Reading an antibody interface on a Shewanella ferredoxin domain

The residue to get your bearings from is a tyrosine at the edge of the target's cysteine-rich loop, where both antibody chains meet it. The target is a 2Fe-2S ferredoxin-type domain-containing protein from Shewanella, possibly just one domain of it, and the binder is an antibody Fv. Every structure and every effect on binding here comes from computation, not experiment.

Target sequence: MLSMFSAKAVSLTINDTLVVEQASVKQTVLASALAADIVFPHYCQVGSCGACRCQLVSGEVKQLTDSAYVLSAKAIAQGMILACQSVPKSAINIKVNLRQRQLADEPQE

Starting binder: VH: QVQLVQSGAEVKKPGASVKVSCKAFGYSDTISFMHWVRQAPGQGLEWVGWINLEDDATRYAQKFQGRVTMTRDTSISTAYMELSRLRSDDTAVYYCARIDFTAGTMSASWGQGTMVTVSS VL: DIQMTQSPSSVSASVGDRVTIACQASQYIKNLLNWYQQRPGKAPQLLIYAASSLSSGVPSRFSGSGSGTDFTLTINSLQPEDFATYYCQQGLQVLRTFGGGTKLEIK

Binder residues are marked HC or LC for the heavy or light chain, and unmarked residues are the target's. Numbering runs sequentially along each chain, not by an antibody scheme. Each mutant is made from the baseline, meaning the best design so far, and compared with it.

If HC D55G/F101Y and LC L32D are engineered into this binder, the target is predicted to find it a far looser partner. In the baseline, HC Asp55 in CDR-H2 forms a salt bridge with Arg53, HC Phe101 in CDR-H3 lies against Tyr43, Cys49 and Ala51, and LC Leu32 in CDR-L1 covers Tyr43 and Cys44. Removing a charge pair while adding polar groups to packed surfaces could be costly, but the mutant cannot be placed reliably, so that is only an inference.

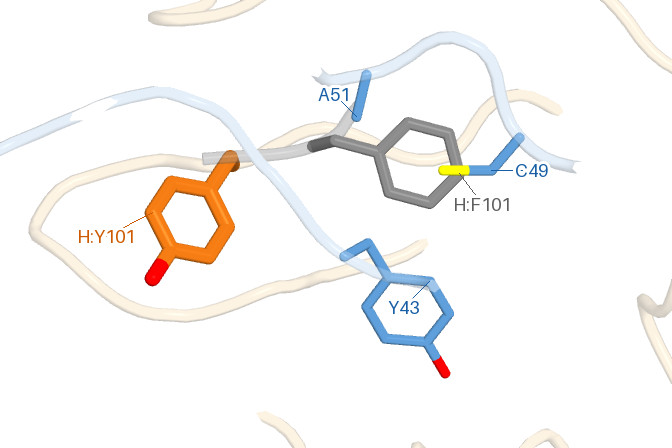
HC F101Y laid onto the earlier pose, with the old side chain gray, the new one orange, and target Tyr43, Cys49 and Ala51 blue. These views use one predicted model apiece and draw its polar contacts as dashes; the discussion ignores those that don't recur across predictions.

HC T30Q, compared with the baseline, produces equivalent predicted binding. This CDR-H1 threonine rests against Asn97 and Leu98. Glutamine trades Leu98 for Pro41 and hydrogen bonds to the Asn97 backbone, apparently an even exchange. The threonine stays.

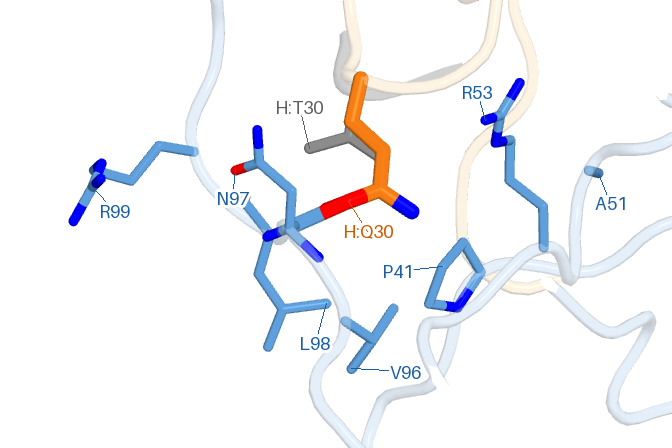
HC T30Q with nearby target residues, including Pro41, Asn97 and Leu98.

With HC G26P/A103V and LC L32N, the computed affinity falls sharply. HC Gly26 in CDR-H1 pairs its backbone with Leu103 and Ala104, while HC Ala103 in CDR-H3 just brushes Val39 through His42. Proline lacks a backbone NH, valine needs more room, and asparagine makes LC position 32 polar beside Tyr43. Any of these might hurt, and the mutant gives no trustworthy pose to tell them apart.

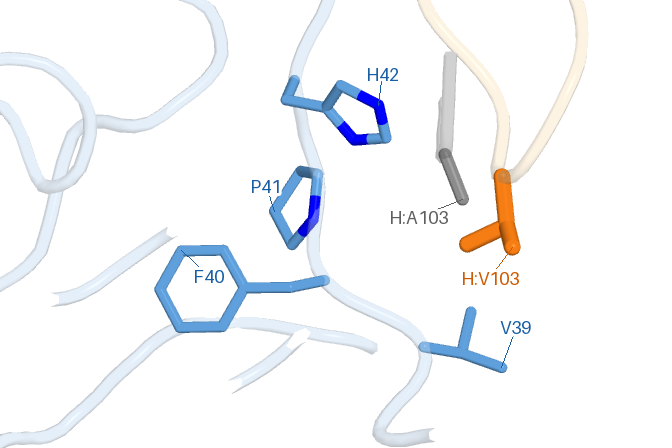
HC A103V laid onto the earlier pose beside target Val39, Phe40, Pro41 and His42.

The LC L92Y/Q93S/R96Y mutant is a keeper, predicted to bind better, and becomes the baseline. All three mutations sit in CDR-L3. LC Tyr92 retains the backbone hydrogen bond to Ser48 and adds packing against Val46. LC Ser93 grazes Ser48, where the glutamine had no lasting contact, and LC Tyr96 gives up the arginine's bond to the Ser48 backbone. Covering Val46 with a ring is a plausible benefit, though the credit belongs to the set.

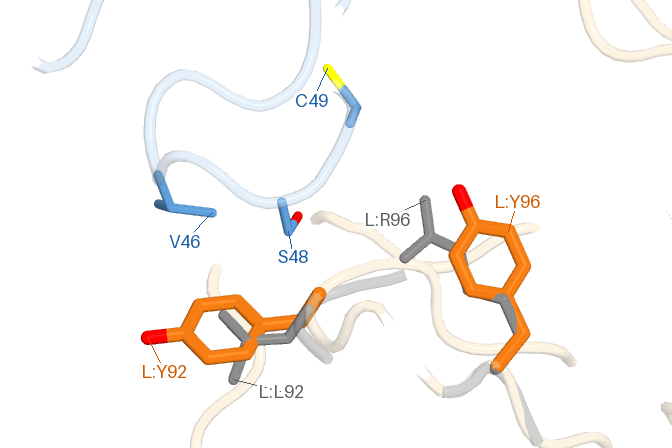
LC L92Y/R96Y with target Val46, Ser48 and Cys49.

Predicted binding after HC E54Y and LC N34L/Y49M is weaker. In CDR-H2, HC Tyr54 still touches Arg53 but loses the glutamate's salt bridge to Arg101, and the neighboring bridge from HC Asp55 to Arg53 goes too. LC Met49, in the framework, only skims Tyr43 where the old ring packed against it, and LC position 34 remains marginal. Lost charge pairing and lost aromatic packing are both reasonable suspects.

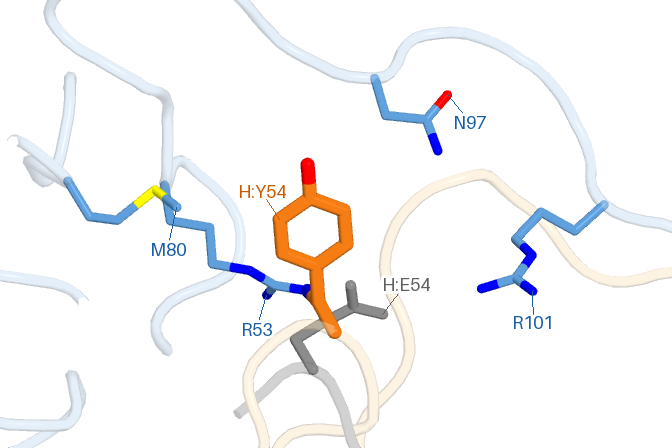
HC E54Y with target Arg53, Met80, Asn97 and Arg101.

Put HC E54D/T105E into the binder and the target is expected to find it an essentially unchanged partner. The shorter HC Asp54 no longer leans on Arg53 but preserves the Arg101 salt bridge, suggesting that charge matters more than length here. HC position 105 in CDR-H3 hardly reaches His42 and Tyr43 with either side chain. Neither mutation is retained.

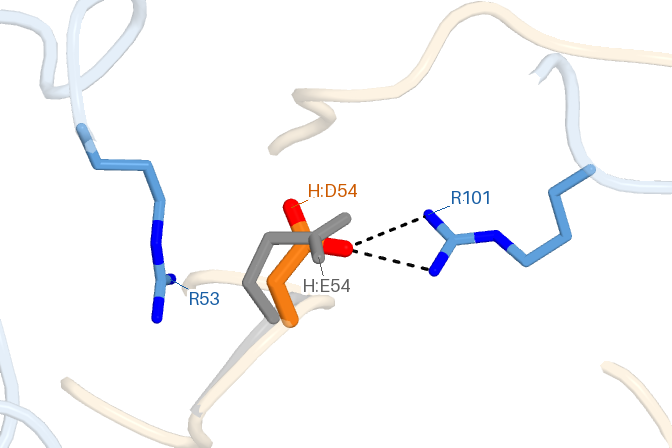
HC E54D with target Arg53 and Arg101.

HC F33Q produces tighter predicted binding than the baseline and is carried forward. The CDR-H1 phenylalanine sits against Cys49, whereas glutamine hydrogen bonds to its backbone. Nearby, HC Asn52 switches from the Val70 backbone to Arg53, HC Thr102 gains a backbone bond with His42, and LC Leu32 reaches Val46. This mutation earns the credit alone, perhaps because an amide satisfies main-chain polarity that a ring can only cover.

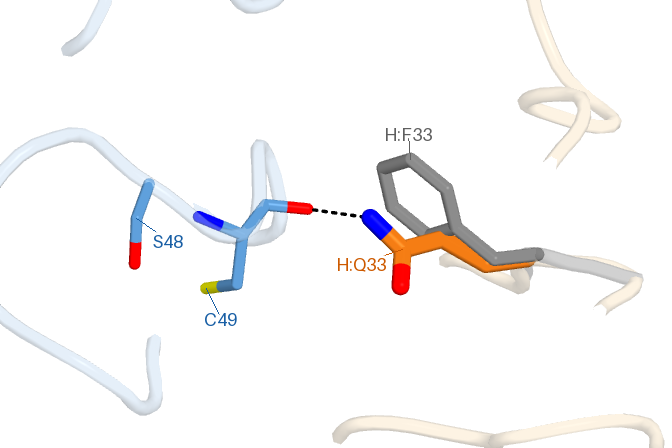
HC F33Q with target Ser48 and Cys49.

With HC S28T, the modelled affinity stays about where it was. The CDR-H1 serine has a backbone bond with Arg101 and touches Leu103, while threonine holds no consistent contact. Those interactions seem dispensable, but with nothing gained, serine stays.

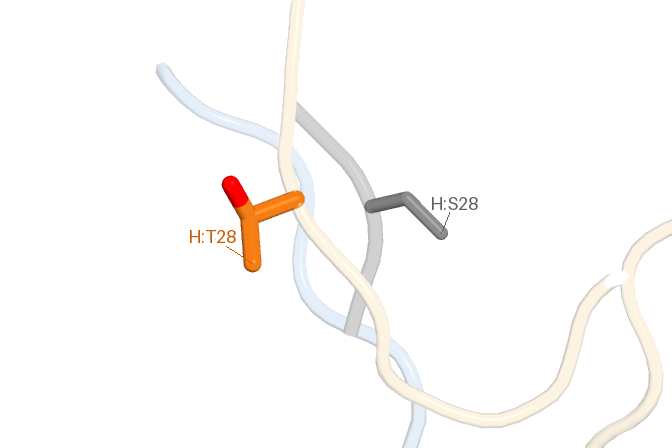
HC S28T, with the old binder laid onto the new pose and no target residue close enough to draw.

The HC R98Y/T102G mutant is predicted to bind better and takes over as the baseline. HC Arg98, at the base of CDR-H3, packs against Leu103 but puts a positive charge near Arg101. Tyrosine keeps the packing without the charge. HC Gly102 preserves the threonine's backbone bond with His42, and elsewhere HC Ser77 gains a bond to the Ala104 backbone. Relief of repulsion is an attractive explanation, although the glycine may also help the loop settle.

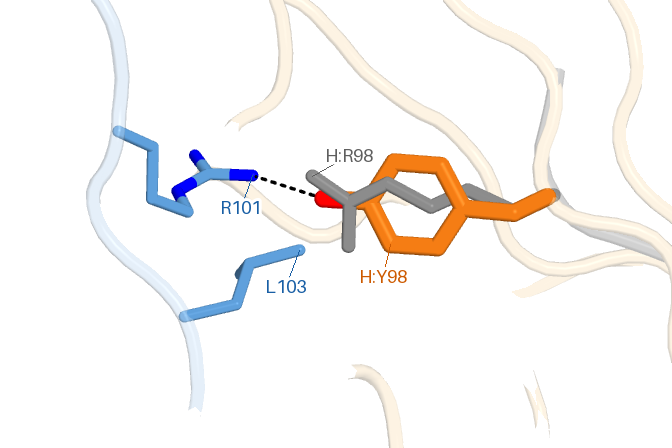
HC R98Y with target Arg101 and Leu103.

Computed binding after LC K30V/A50L is about the same, so the baseline stands. Valine in CDR-L1 loses the lysine's hydrogen bond to the Cys44 backbone. Leucine in CDR-L2 replaces a backbone bond to Tyr43 with packing, while LC Tyr49 loses its hold on that ring. The new contact may offset the losses.

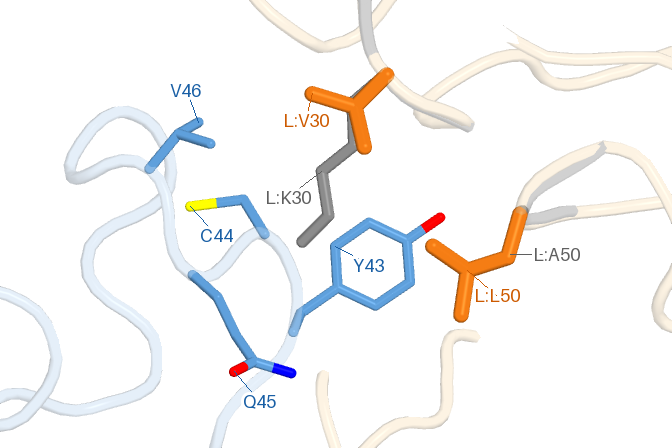
LC K30V/A50L with target Tyr43, Cys44, Gln45 and Val46.

If HC N52L is introduced, the binder is predicted to hold the target about as well as before. Leucine cannot make the CDR-H2 asparagine's hydrogen bond to Arg53 and only brushes its surroundings, and HC Asp55 also lets go of Ser72. These contacts appear to matter little on balance, and the asparagine remains.

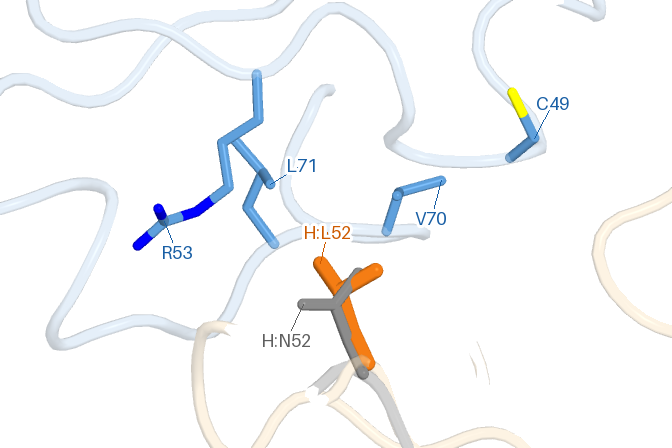
HC N52L with target Cys49, Arg53, Val70 and Leu71.

HC D55P with LC Y49F/V94K produces far looser predicted binding than the baseline. Proline touches Leu71 and Ala75 but forfeits the aspartate's salt bridge to Arg53 and hydrogen bonds to Ser72. LC Phe49 scarcely meets Tyr43, while LC Lys94 keeps the valine's contacts with Ser48 and Tyr69. The HC framework also loses contacts with Leu103 and Ala104. Both mutants lacking HC Asp55 fare very badly, which points to that acid, although neither changes it alone.

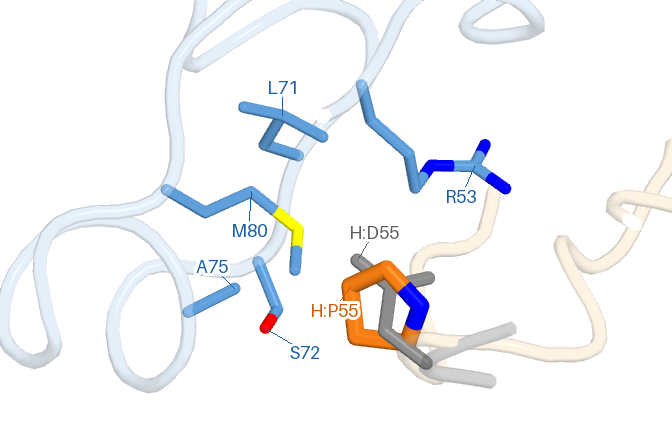
HC D55P with target Arg53, Leu71, Ser72, Ala75 and Met80.

With HC D29Q, the expected affinity holds level, and the mutation is left out. Both side chains sit at the fringe of the CDR-H1 contact, just within reach of Gln100 and Arg101. An acid that is merely near an arginine apparently adds little.

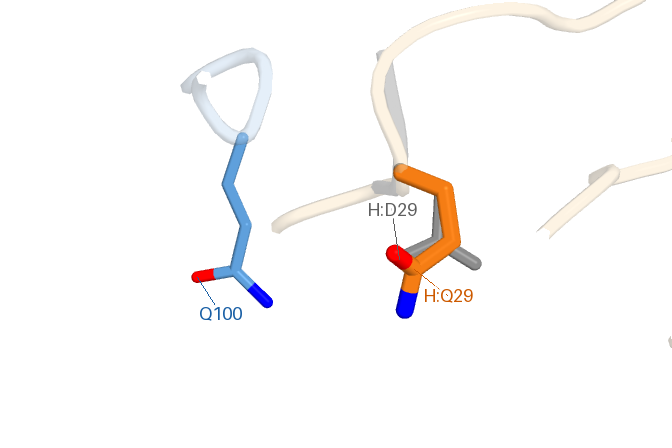
HC D29Q beside target Gln100.

The HC T30V mutant is no gain and no loss in predicted binding, and is not kept. Valine has nearly the shape of threonine and preserves the packing along Asn97, Leu98 and Arg99. The hydroxyl's bond to the Asn97 backbone disappears, and a backbone bond to Arg101 appears. As with glutamine, the position looks tolerant.

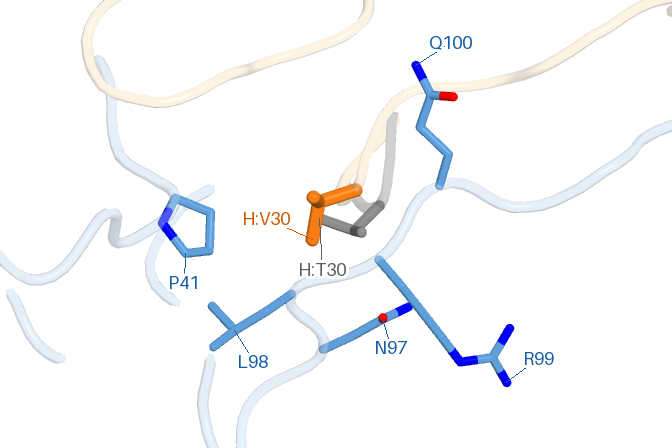
HC T30V with nearby target residues, including Asn97, Leu98 and Arg99.

Modelled binding after HC L53D/Y98R is much the same, leaving the baseline in place. HC Asp53 in CDR-H2 forms a salt bridge with Arg101, which the leucine only grazed. Meanwhile, HC Arg98 brings back the like charge beside Arg101, and HC Thr30 loses contact with Asn97 and Leu98. The effects may cancel, or HC Tyr98 may matter less than its earlier companion, HC Gly102.

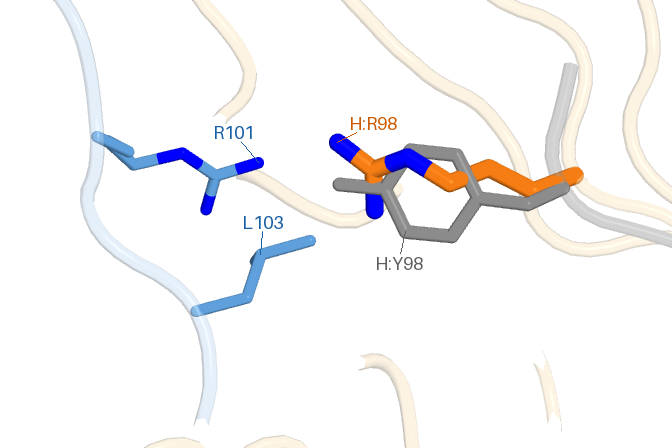
HC Y98R with target Arg101 and Leu103.

Build in HC S28Y/G104Q and the target is predicted to find the binder a looser partner. HC Tyr28 moves its backbone bond from Arg101 to Gln102 and packs against Gln102 and Ala104. HC Gln104 in CDR-H3 keeps the backbone pairing with His42 and adds side-chain contacts there. The HC framework picks up Asp105 and Gln108 but loses contacts with Leu103 and Ala104. The added bulk may shift the target's tail into a poorer arrangement, though neither mutation is tested alone.

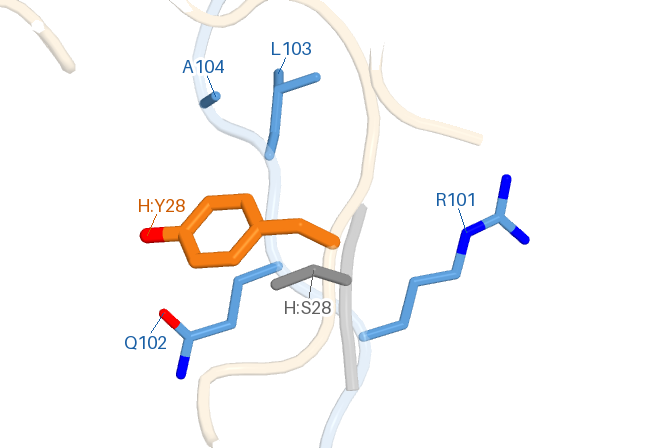
HC S28Y with target Arg101, Gln102, Leu103 and Ala104.

LC V94N, set against the baseline, gives equivalent computed binding and is not adopted. The CDR-L3 valine lies against Ser48 and Tyr69, whereas asparagine concentrates on Tyr69 and adds hydrogen bonds to it. Packing is lost at HC Ala57, HC Arg59 and LC Leu32, which may cancel any benefit.

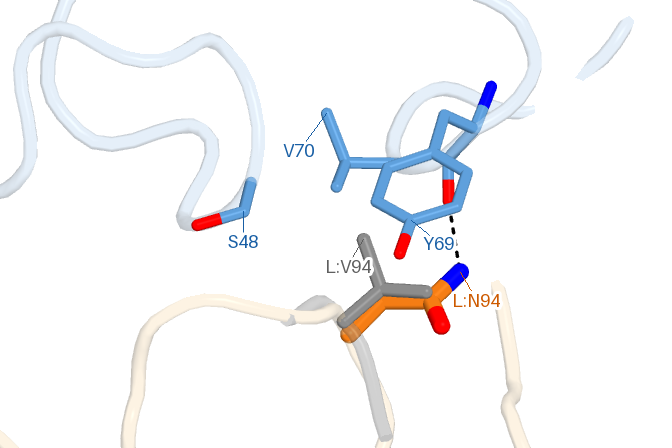
LC V94N with target Ser48, Tyr69 and Val70.

With LC L32I, the predicted affinity is about unchanged, and leucine stays. Isoleucine keeps Cys44 and Val46 but loses Tyr43, and HC Trp50 comes off Val70. Since aspartate and asparagine here both belong to much poorer mutants, hydrophobic character may count for more than exact shape, though those mutants carry other changes.

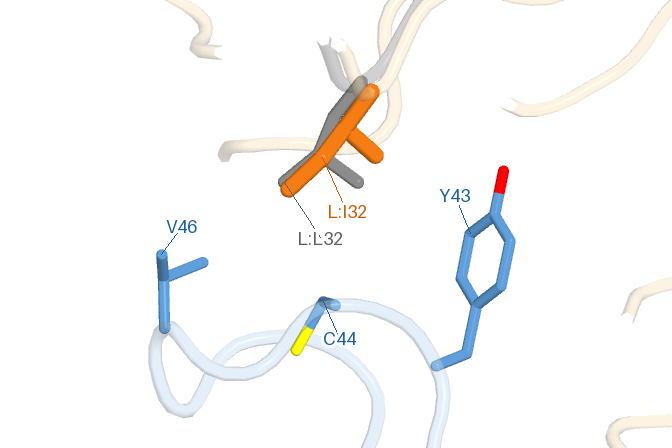
LC L32I with target Tyr43, Cys44 and Val46.

The best design overall combines HC F33Q/R98Y/T102G with LC L92Y/Q93S/R96Y. It is predicted to bind far better than the starting binder, and its interface is modelled with confidence.

Final binder: VH: QVQLVQSGAEVKKPGASVKVSCKAFGYSDTISQMHWVRQAPGQGLEWVGWINLEDDATRYAQKFQGRVTMTRDTSISTAYMELSRLRSDDTAVYYCAYIDFGAGTMSASWGQGTMVTVSS VL: DIQMTQSPSSVSASVGDRVTIACQASQYIKNLLNWYQQRPGKAPQLLIYAASSLSSGVPSRFSGSGSGTDFTLTINSLQPEDFATYYCQQGYSVLYTFGGGTKLEIK

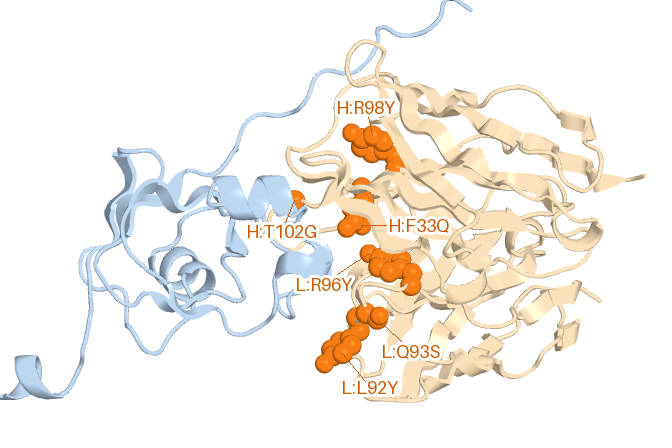
The whole final complex, with the target pale blue, the binder pale orange, and side chains that differ from the start as orange spheres.

Around the target's cysteine-rich loop, the predictions favor nonpolar packing combined with hydrogen bonds to the main chain. HC Phe101, HC Met106, LC Leu32 and LC Tyr49 surround Tyr43, and LC Tyr92 covers Val46. HC Gly102 and HC Gly104 pair with the His42 backbone, and HC Gln33 bonds to that of Cys49. This glutamine is the best-supported choice, being the only improvement made by a single mutation.

Facing Arg53 and Arg101, the predictions favor acids at HC positions 54 and 55 and, less certainly, an uncharged aromatic at HC position 98. Along the target's tail, they favor glycine at HC position 26 and a small side chain at HC position 28, with the framework lying against Leu103 and Ala104. The changes to avoid, all inferred from combined mutations, are removing those acids, making LC position 32 polar, replacing LC Tyr49, and putting proline or bulk where binder and target backbones meet.